The target is a nucleotidyltransferase domain-containing protein from a Thermoprotei archaeon.

Target sequence: MRLRMRLQNVPSPYRRLIERFVELLLSRFKDRIVSIALFGSIARGDFKKTSDVDILIIMKDLPKSRMKRYELIAEVLDELETIRDYLLDVGIYTGISPVILDVNEAKYFRPLYLDLVEDGIILYDKDDFLYRLLSRMQEYIARFEGKRIWMGRRWMWFFKKGNPLIELCGVKLID

Starting minibinder sequence: MTEEEAEAILRDFVDPDDEVTVERIIDKPEGTDIIGTVKDKDGEIKELTLQQYFENEFRVVSVRKK

Predicted complex (target, then binder):
């Protein structure tokens, strides 16, 4: 079950920006890239012209300093300036807002995974790493008897049994 | 958010030996932004902006050399 077809589900004004970002990441970092996924309002389809593009990047061999992780990715972000300028000319003020995780820390529960499991779009996934992680997340949601509750145009999880934000803290989801 | 809480979050995003200073805390309905100054062991000074993007989760949205 590959996810390159999911890039076609990305709204057209953002698709070219996201495609180029993924291309540049894979070209620059090669085998260090484990997974790339779109989340947030663009992935959900409830975005505005001012919405940022929320991207999860899972990589190997990252520094512990998350500031330094951002600086590493910022070099790729700078190469998107021409596309961002084009989008601005047509009234879309956007940019990439990355969440950058080392592959080892990504194996543990994060609240973000509750959003990703429902609305996330996987753009690249070596050996189904993120797919396996989110599949395990779905199993936990079922054990907590979670269901989505809609409040206007947003939803949130309701868990009949327990609270995964507390009970899954520090839990390893995959080996 | 208190300055003590914001400083603890900033320290979690940088190297242990870096000096951090909370410059501004911006509380918004959708989450908190934290702007700080980071000085590394070589004396280089950077402005770090953190954005709350999910409950109890922050990310870097800007790093600017001072």
């Amino acid at each position: 079950m590959r996810l390159r077809m999911r890039l076609q589900n990305v709204p057209s004004p953002y698709r070219r920006l996201i495609e180029r970002f993924v291309e540049l990441l894979l070209s620059r970092f090669k085998d260090r890239i484990v997974s790339i996924a779109l989340f947030g309002s663009i992935a959900r389809g409830d975005f505005k012209k001012t919405s940022d593009v929320d991207i999860l990047i899972i990589m190997k061999d990252l520094p512990k300093s998350r500031m330094k992780r951002y600086e590493l990715i910022a070099e790729v972000l700078d190469e998107l300036e021409t596309i961002r300028d084009y989008l601005l000319d047509v009234g879309i003020y956007t940019g990439i807002s990355p969440v950058i995780l080392d592959v080892n820390e990504a194996k543990y529960f994060r609240p973000l995974y509750l959003d990703l499991v429902e609305d996330g779009i996987i753009l690249y996934d070596k050996d189904d790493f993120l797919y396996r992680l989110l599949s395990r997340m779905q199993e936990y949601i079922a054990r907590f008897e979670g269901k989505r509750i809609w409040m206007g145009r947003r939803w949130m999880w309701f868990f009949k049994k327990g609270n995964p934000l507390i009970e899954l803290c520090g839990v390893k989801l995959i080996d | 958010m208190t300055e003590e809480e914001a400083e603890a979050i900033l320290r979690d995003f940088v190297d242990p030996d870096d000096e951090v200073t909370v410059e501004r805390i911006i509380d918004k309905p959708e989450g908190t932004d934290i702007i700080g100054t980071v000085k590394d062991k070589d004396g280089e000074i950077k402005e770090l902006t953190l954005q709350q993007y999910f409950e109890n989760e922050f990310r870097v949205v800007s790093v600017r050399k001072k």

All structures and binding outcomes described here are computational predictions, and none comes from an experiment.

The first candidate changes E to P at position 55 of the binder, and predicted binding is about the same as for the starting design. The position lies in a loop, where neither glutamate nor proline makes a lasting contact with the target. Proline removes a charge and restricts the backbone, and the loop appears to accommodate both changes. The edit is not kept, so the starting design remains the parent, the leading design on which each candidate is built and against which it is judged.

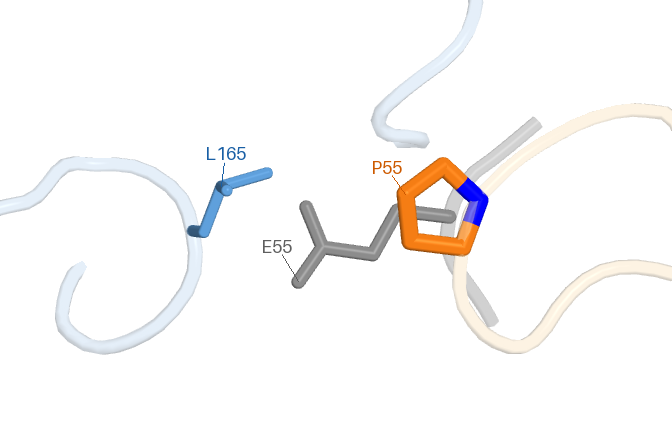
E to P at binder position 55 is shown near target L165, with the old side chain in gray, the new one in orange and target residues in blue. Each close-up shows one of several predicted models, with close polar atoms joined by dashes; the text goes by what most predictions agree on, which may be fewer bonds.

Changing K to E at position 46, in the binder's third strand, is expected to reduce affinity. In the parent, K46 rests against target M67 and E71 and forms a salt bridge with E71. Glutamate still reaches M67, but it places a negative charge close to the E71 carboxylate. Turning an attraction into a repulsion is the likely cause of the loss, and K46 is retained.

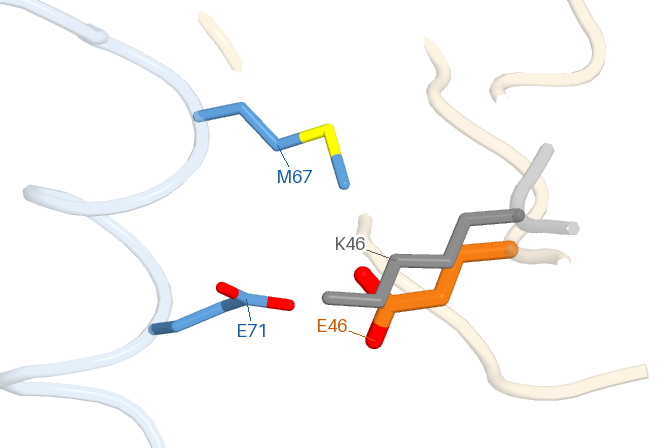
K to E at binder position 46 is shown with target M67 and E71.

For E to L at position 57, in the fourth strand, the predicted effect is negative. Binder E57 pairs with the positive charge of target R110 while lying against target P111. Leucine preserves the contact with the proline ring but cannot form the salt bridge. This suggests that nonpolar contact alone does not replace the charge pair, and the edit is dropped.

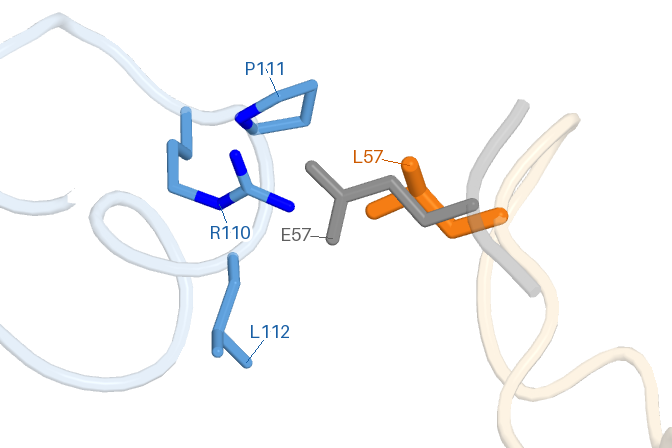
E to L at binder position 57 is shown with target R110, P111 and L112.

An edit of F to L at position 13, in the binder's first helix, is predicted to diminish binding. F13 sits against target R66, and its backbone hydrogen bonds to target S65 and to the backbone of target R66 and M67. Leucine keeps the R66 and M67 interactions but loses the bond to S65.

Other contacts also shift. Binder D12 loses its salt bridge and backbone hydrogen bond to target R66, binder Y53 parts from target F39, and binder V60 gains a contact with R66. The losses may together outweigh that gain, although their separate contributions cannot be read from this candidate. The parent is unchanged.

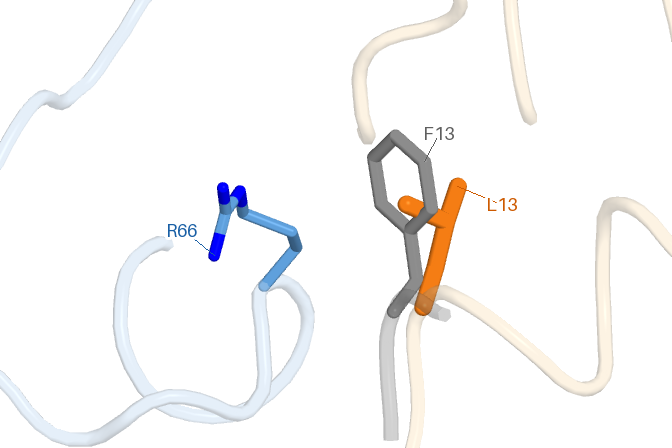
F to L at binder position 13 is shown with target R66.

Replacing V with I at position 61, in the fourth strand, is predicted to be tolerated, with no clear gain. Binder V61 engages target Y70 through a backbone hydrogen bond, and isoleucine makes the same bond. Both residues are beta-branched and suit a strand, and the extra carbon finds no new partner on the target. Valine stays.

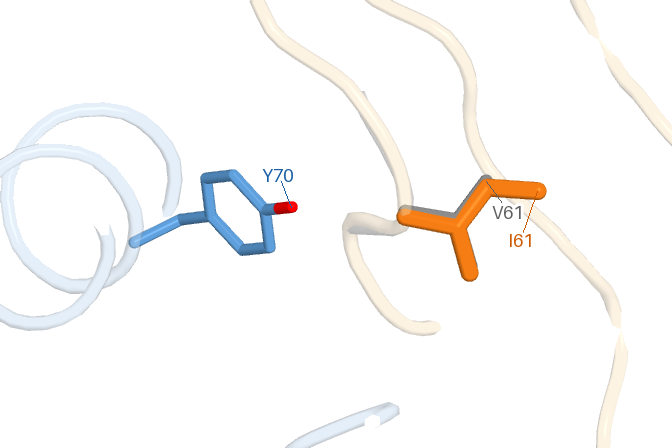
V to I at binder position 61 is shown with target Y70.

The next candidate returns to the first helix with F to N at position 13, which is expected to enhance affinity. Asparagine maintains the contacts that phenylalanine makes: the backbone hydrogen bonds to target S65, R66 and M67, and the close fit against R66. As with leucine, binder V60 gains a contact with R66 and binder D12 loses its salt bridge and hydrogen bond to that arginine.

Because these shifts accompany both outcomes, they cannot alone account for either. Unlike the leucine candidate, this one preserves the S65 bond and the contact between binder Y53 and target F39. A small polar side chain may suit the surroundings of a serine and an arginine better than a hydrophobic one, but no new interaction of N13 itself explains the gain. The edit is carried forward, and this candidate becomes the parent.

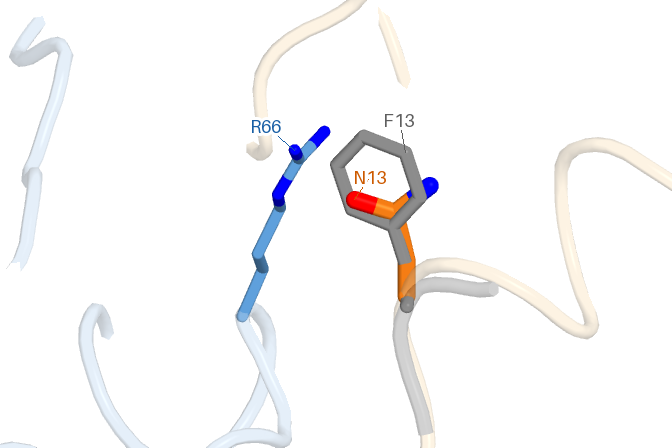
F to N at binder position 13 is shown with target R66.

Changing R to E at position 59, in the fourth strand, is predicted to destabilize the complex severely. Binder R59 forms a salt bridge with target D54, donates a hydrogen bond to the backbone of target S97, and lies along S97 and V99. Glutamate retains only the V99 contact. It is shorter, carries the same charge as D54, and cannot donate a hydrogen bond in its charged form. The size of the penalty probably reflects the loss of these roles together, and R59 is retained.

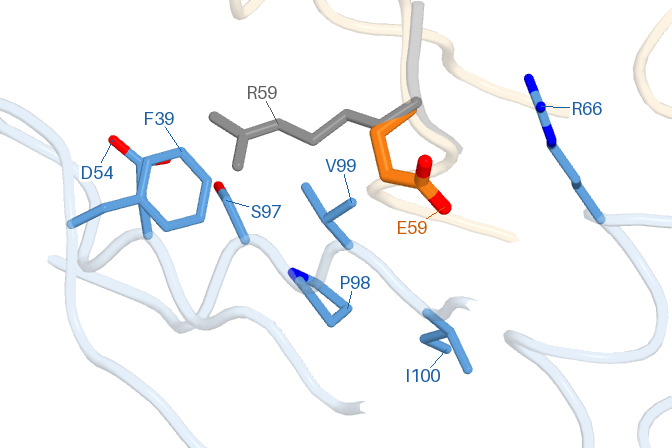
R to E at binder position 59 is shown with target residues including D54, S97 and V99.

An edit of E to D at position 57, in the same strand, is predicted to be highly damaging. Aspartate keeps the negative charge but is shorter by one methylene group, and it holds neither the salt bridge to target R110 nor the contact with target P111. The disturbance extends to neighbors: binder Y53 loses target V99, and binder R59 loses its hydrogen bond and other contact with target S97.

Read alongside the leucine candidate, this suggests that position 57 needs both charge and reach. Leucine forfeits the charge pair, whereas aspartate forfeits the position's contacts altogether and loosens the adjoining patch. The parent keeps E57.

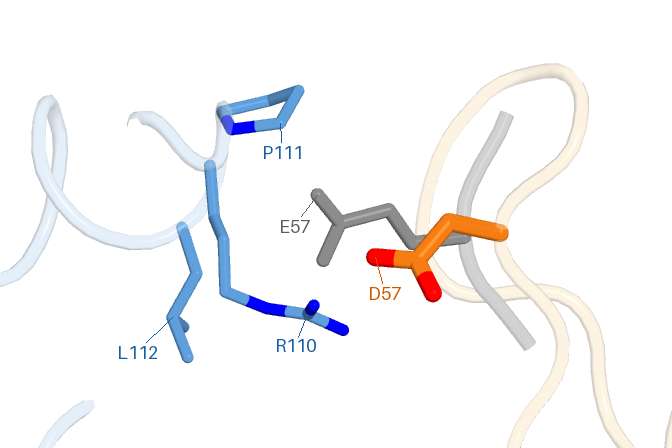
E to D at binder position 57 is shown with target R110, P111 and L112.

With V to M at position 38, in the binder's second strand, the predicted effect is negative. Valine and methionine both touch target M67, so the contacts do not explain the decline. Binder V14, K46, L48 and V63 also gather around M67, and a longer, more flexible side chain may fit this group less well than a compact one that favors strands. The edit is set aside.

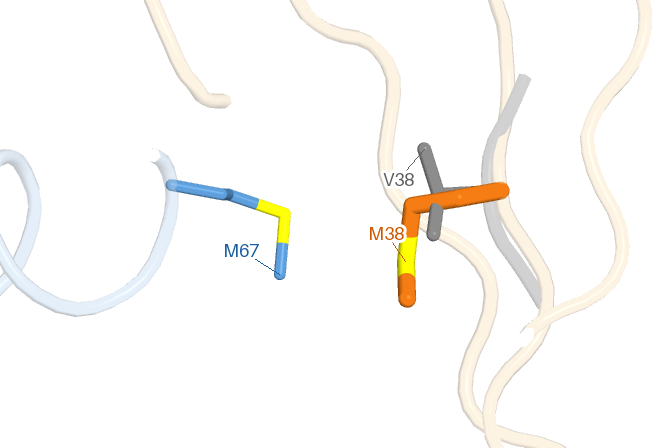
V to M at binder position 38 is shown with target M67.

Substituting V for E at position 44, in the third strand, is predicted to boost binding. Neither residue forms a persistent contact with the target, so the interface offers no direct explanation. Valine may steady the strand that carries binder K46 and L48, or removing a negative charge may help a strongly acidic binder, but both ideas are conjecture. This candidate, carrying N13 and V44, becomes the parent.

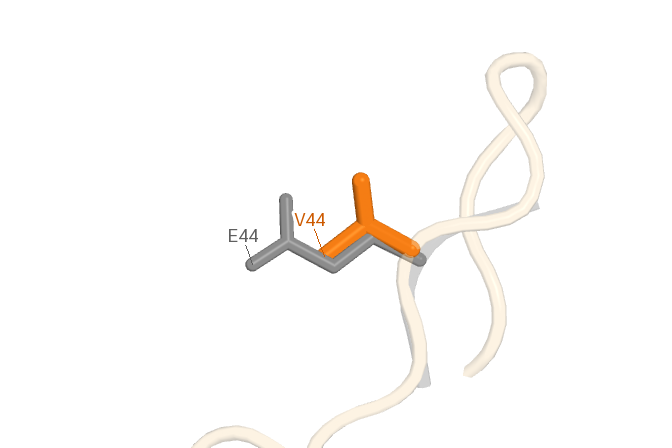
E to V at binder position 44 is shown, with no target residue close enough to be drawn.

The edit of R to Q at position 24, in the first strand, is expected to leave affinity essentially unchanged. Both arginine and glutamine stay clear of the target. The positive charge at this site therefore seems to contribute little to predicted binding, and the edit is not adopted.

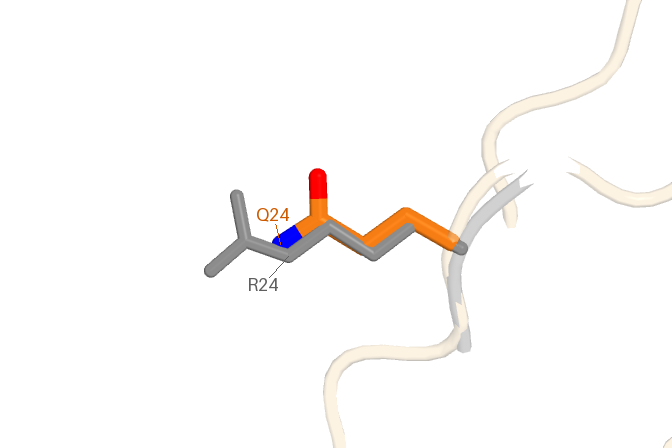
R to Q at binder position 24 is shown, with no target residue near enough to appear.

Changing V to P at position 60, in the fourth strand, has a roughly neutral predicted effect. Proline meets target R66 and Y70 just as valine does, consistent with a site that accepts a small nonpolar side chain. Elsewhere, binder F54 loses touch with target L112 and binder R59 with target V99. These contacts appear dispensable in this setting, where R59 keeps its salt bridge and hydrogen bond. With no gain predicted, V60 remains.

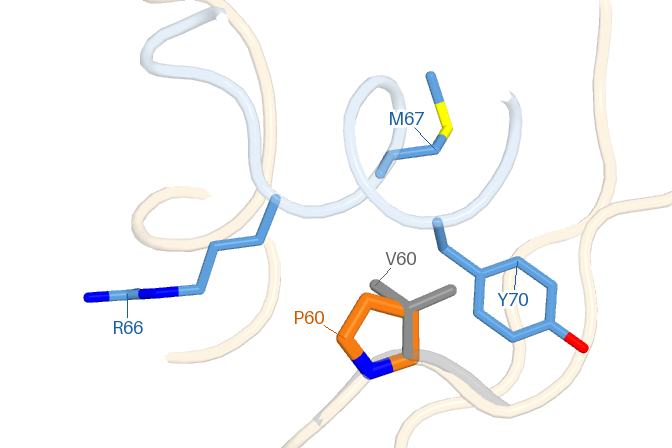
V to P at binder position 60 is shown with target R66, M67 and Y70.

An edit of E to T at position 19, in the first strand, is predicted to be tolerated without improving binding. Neither side chain engages the target. Like the edit at position 44, it replaces a glutamate with a beta-branched residue, so that kind of change is evidently not a general route to better predicted binding. The parent stands.

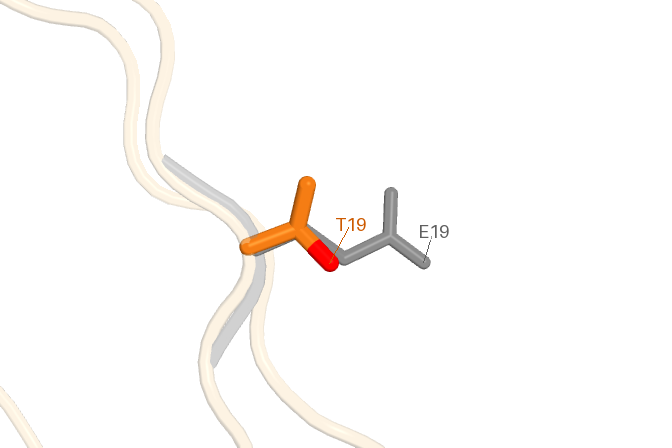
E to T at binder position 19 is shown, with no target residue within drawing range.

V to I at position 61, now made on the parent carrying N13 and V44, is again expected to have little effect on affinity. The fourth strand keeps its backbone hydrogen bond to target Y70 with either residue. Agreement across both parents supports the view that this position contributes mainly through its main chain, and the edit is again left out.

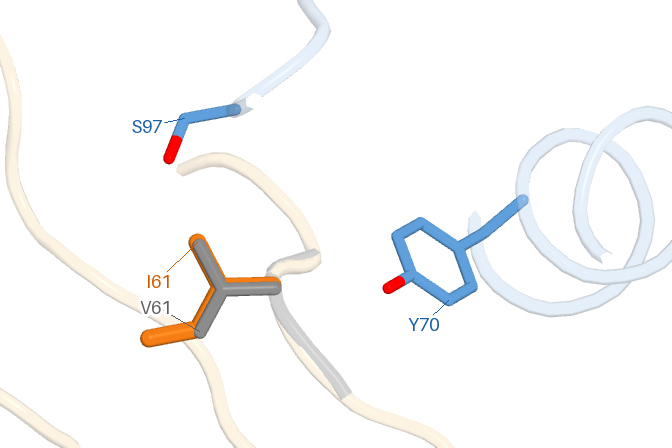
V to I at binder position 61 is shown with target Y70 and S97.

Changing S to M at position 62, also in the fourth strand, is predicted to diminish binding sharply. Serine only grazes target Y70, and methionine does no more, so the contacts leave this large loss unexplained. The position lies between binder V61 and V63, both of which engage Y70, and a bulkier side chain might subtly disturb how this stretch sits. S62 is retained.

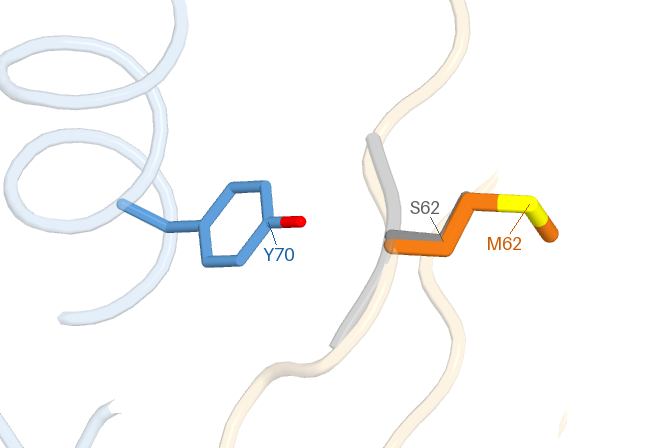
S to M at binder position 62 is shown with target Y70.

The best design overall carries two edits, F to N at position 13 and E to V at position 44. It is expected to have higher affinity than the starting design, and its interface is modelled with confidence.

Final minibinder sequence: MTEEEAEAILRDNVDPDDEVTVERIIDKPEGTDIIGTVKDKDGVIKELTLQQYFENEFRVVSVRKK

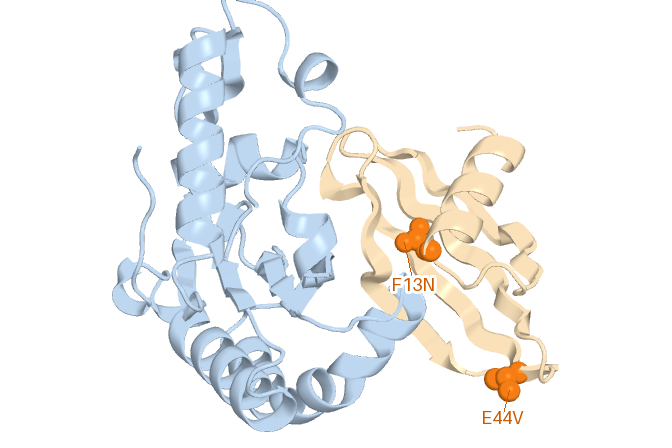
The whole final complex is shown with the target in pale blue, the binder in pale orange and the side chains that differ from the start as orange spheres.

Against this target, the predictions favor charged side chains that complement their partners and are long enough to reach them. These are arginine at binder position 59 for target D54 and the S97 backbone, glutamate at 57 for target R110, and lysine at 46 for target E71. Binder D15 also pairs with target K68, although no candidate tests it.

Around target M67 and Y70, the modelled interface relies on nonpolar contact from binder V14, V38, L48, V60 and V63, with valine preferred to methionine at 38. Backbone hydrogen bonds come from position 61, where valine and isoleucine serve equally, and from position 13, where asparagine is favored over phenylalanine and leucine fares worst. The aromatic binder residues, also left unedited, cover further surface: Y53 meets target F39 and V99, and F54 meets target P111, L112 and D115. Away from the interface, valine is favored at 44, while the edits tried at 19, 24 and 55 make little difference.

The predictions argue most strongly against reversing the charge at binder position 59, shortening the acid at 57 and placing methionine at 62. They also disfavor an acid at 46 and a hydrophobic replacement for the glutamate at 57.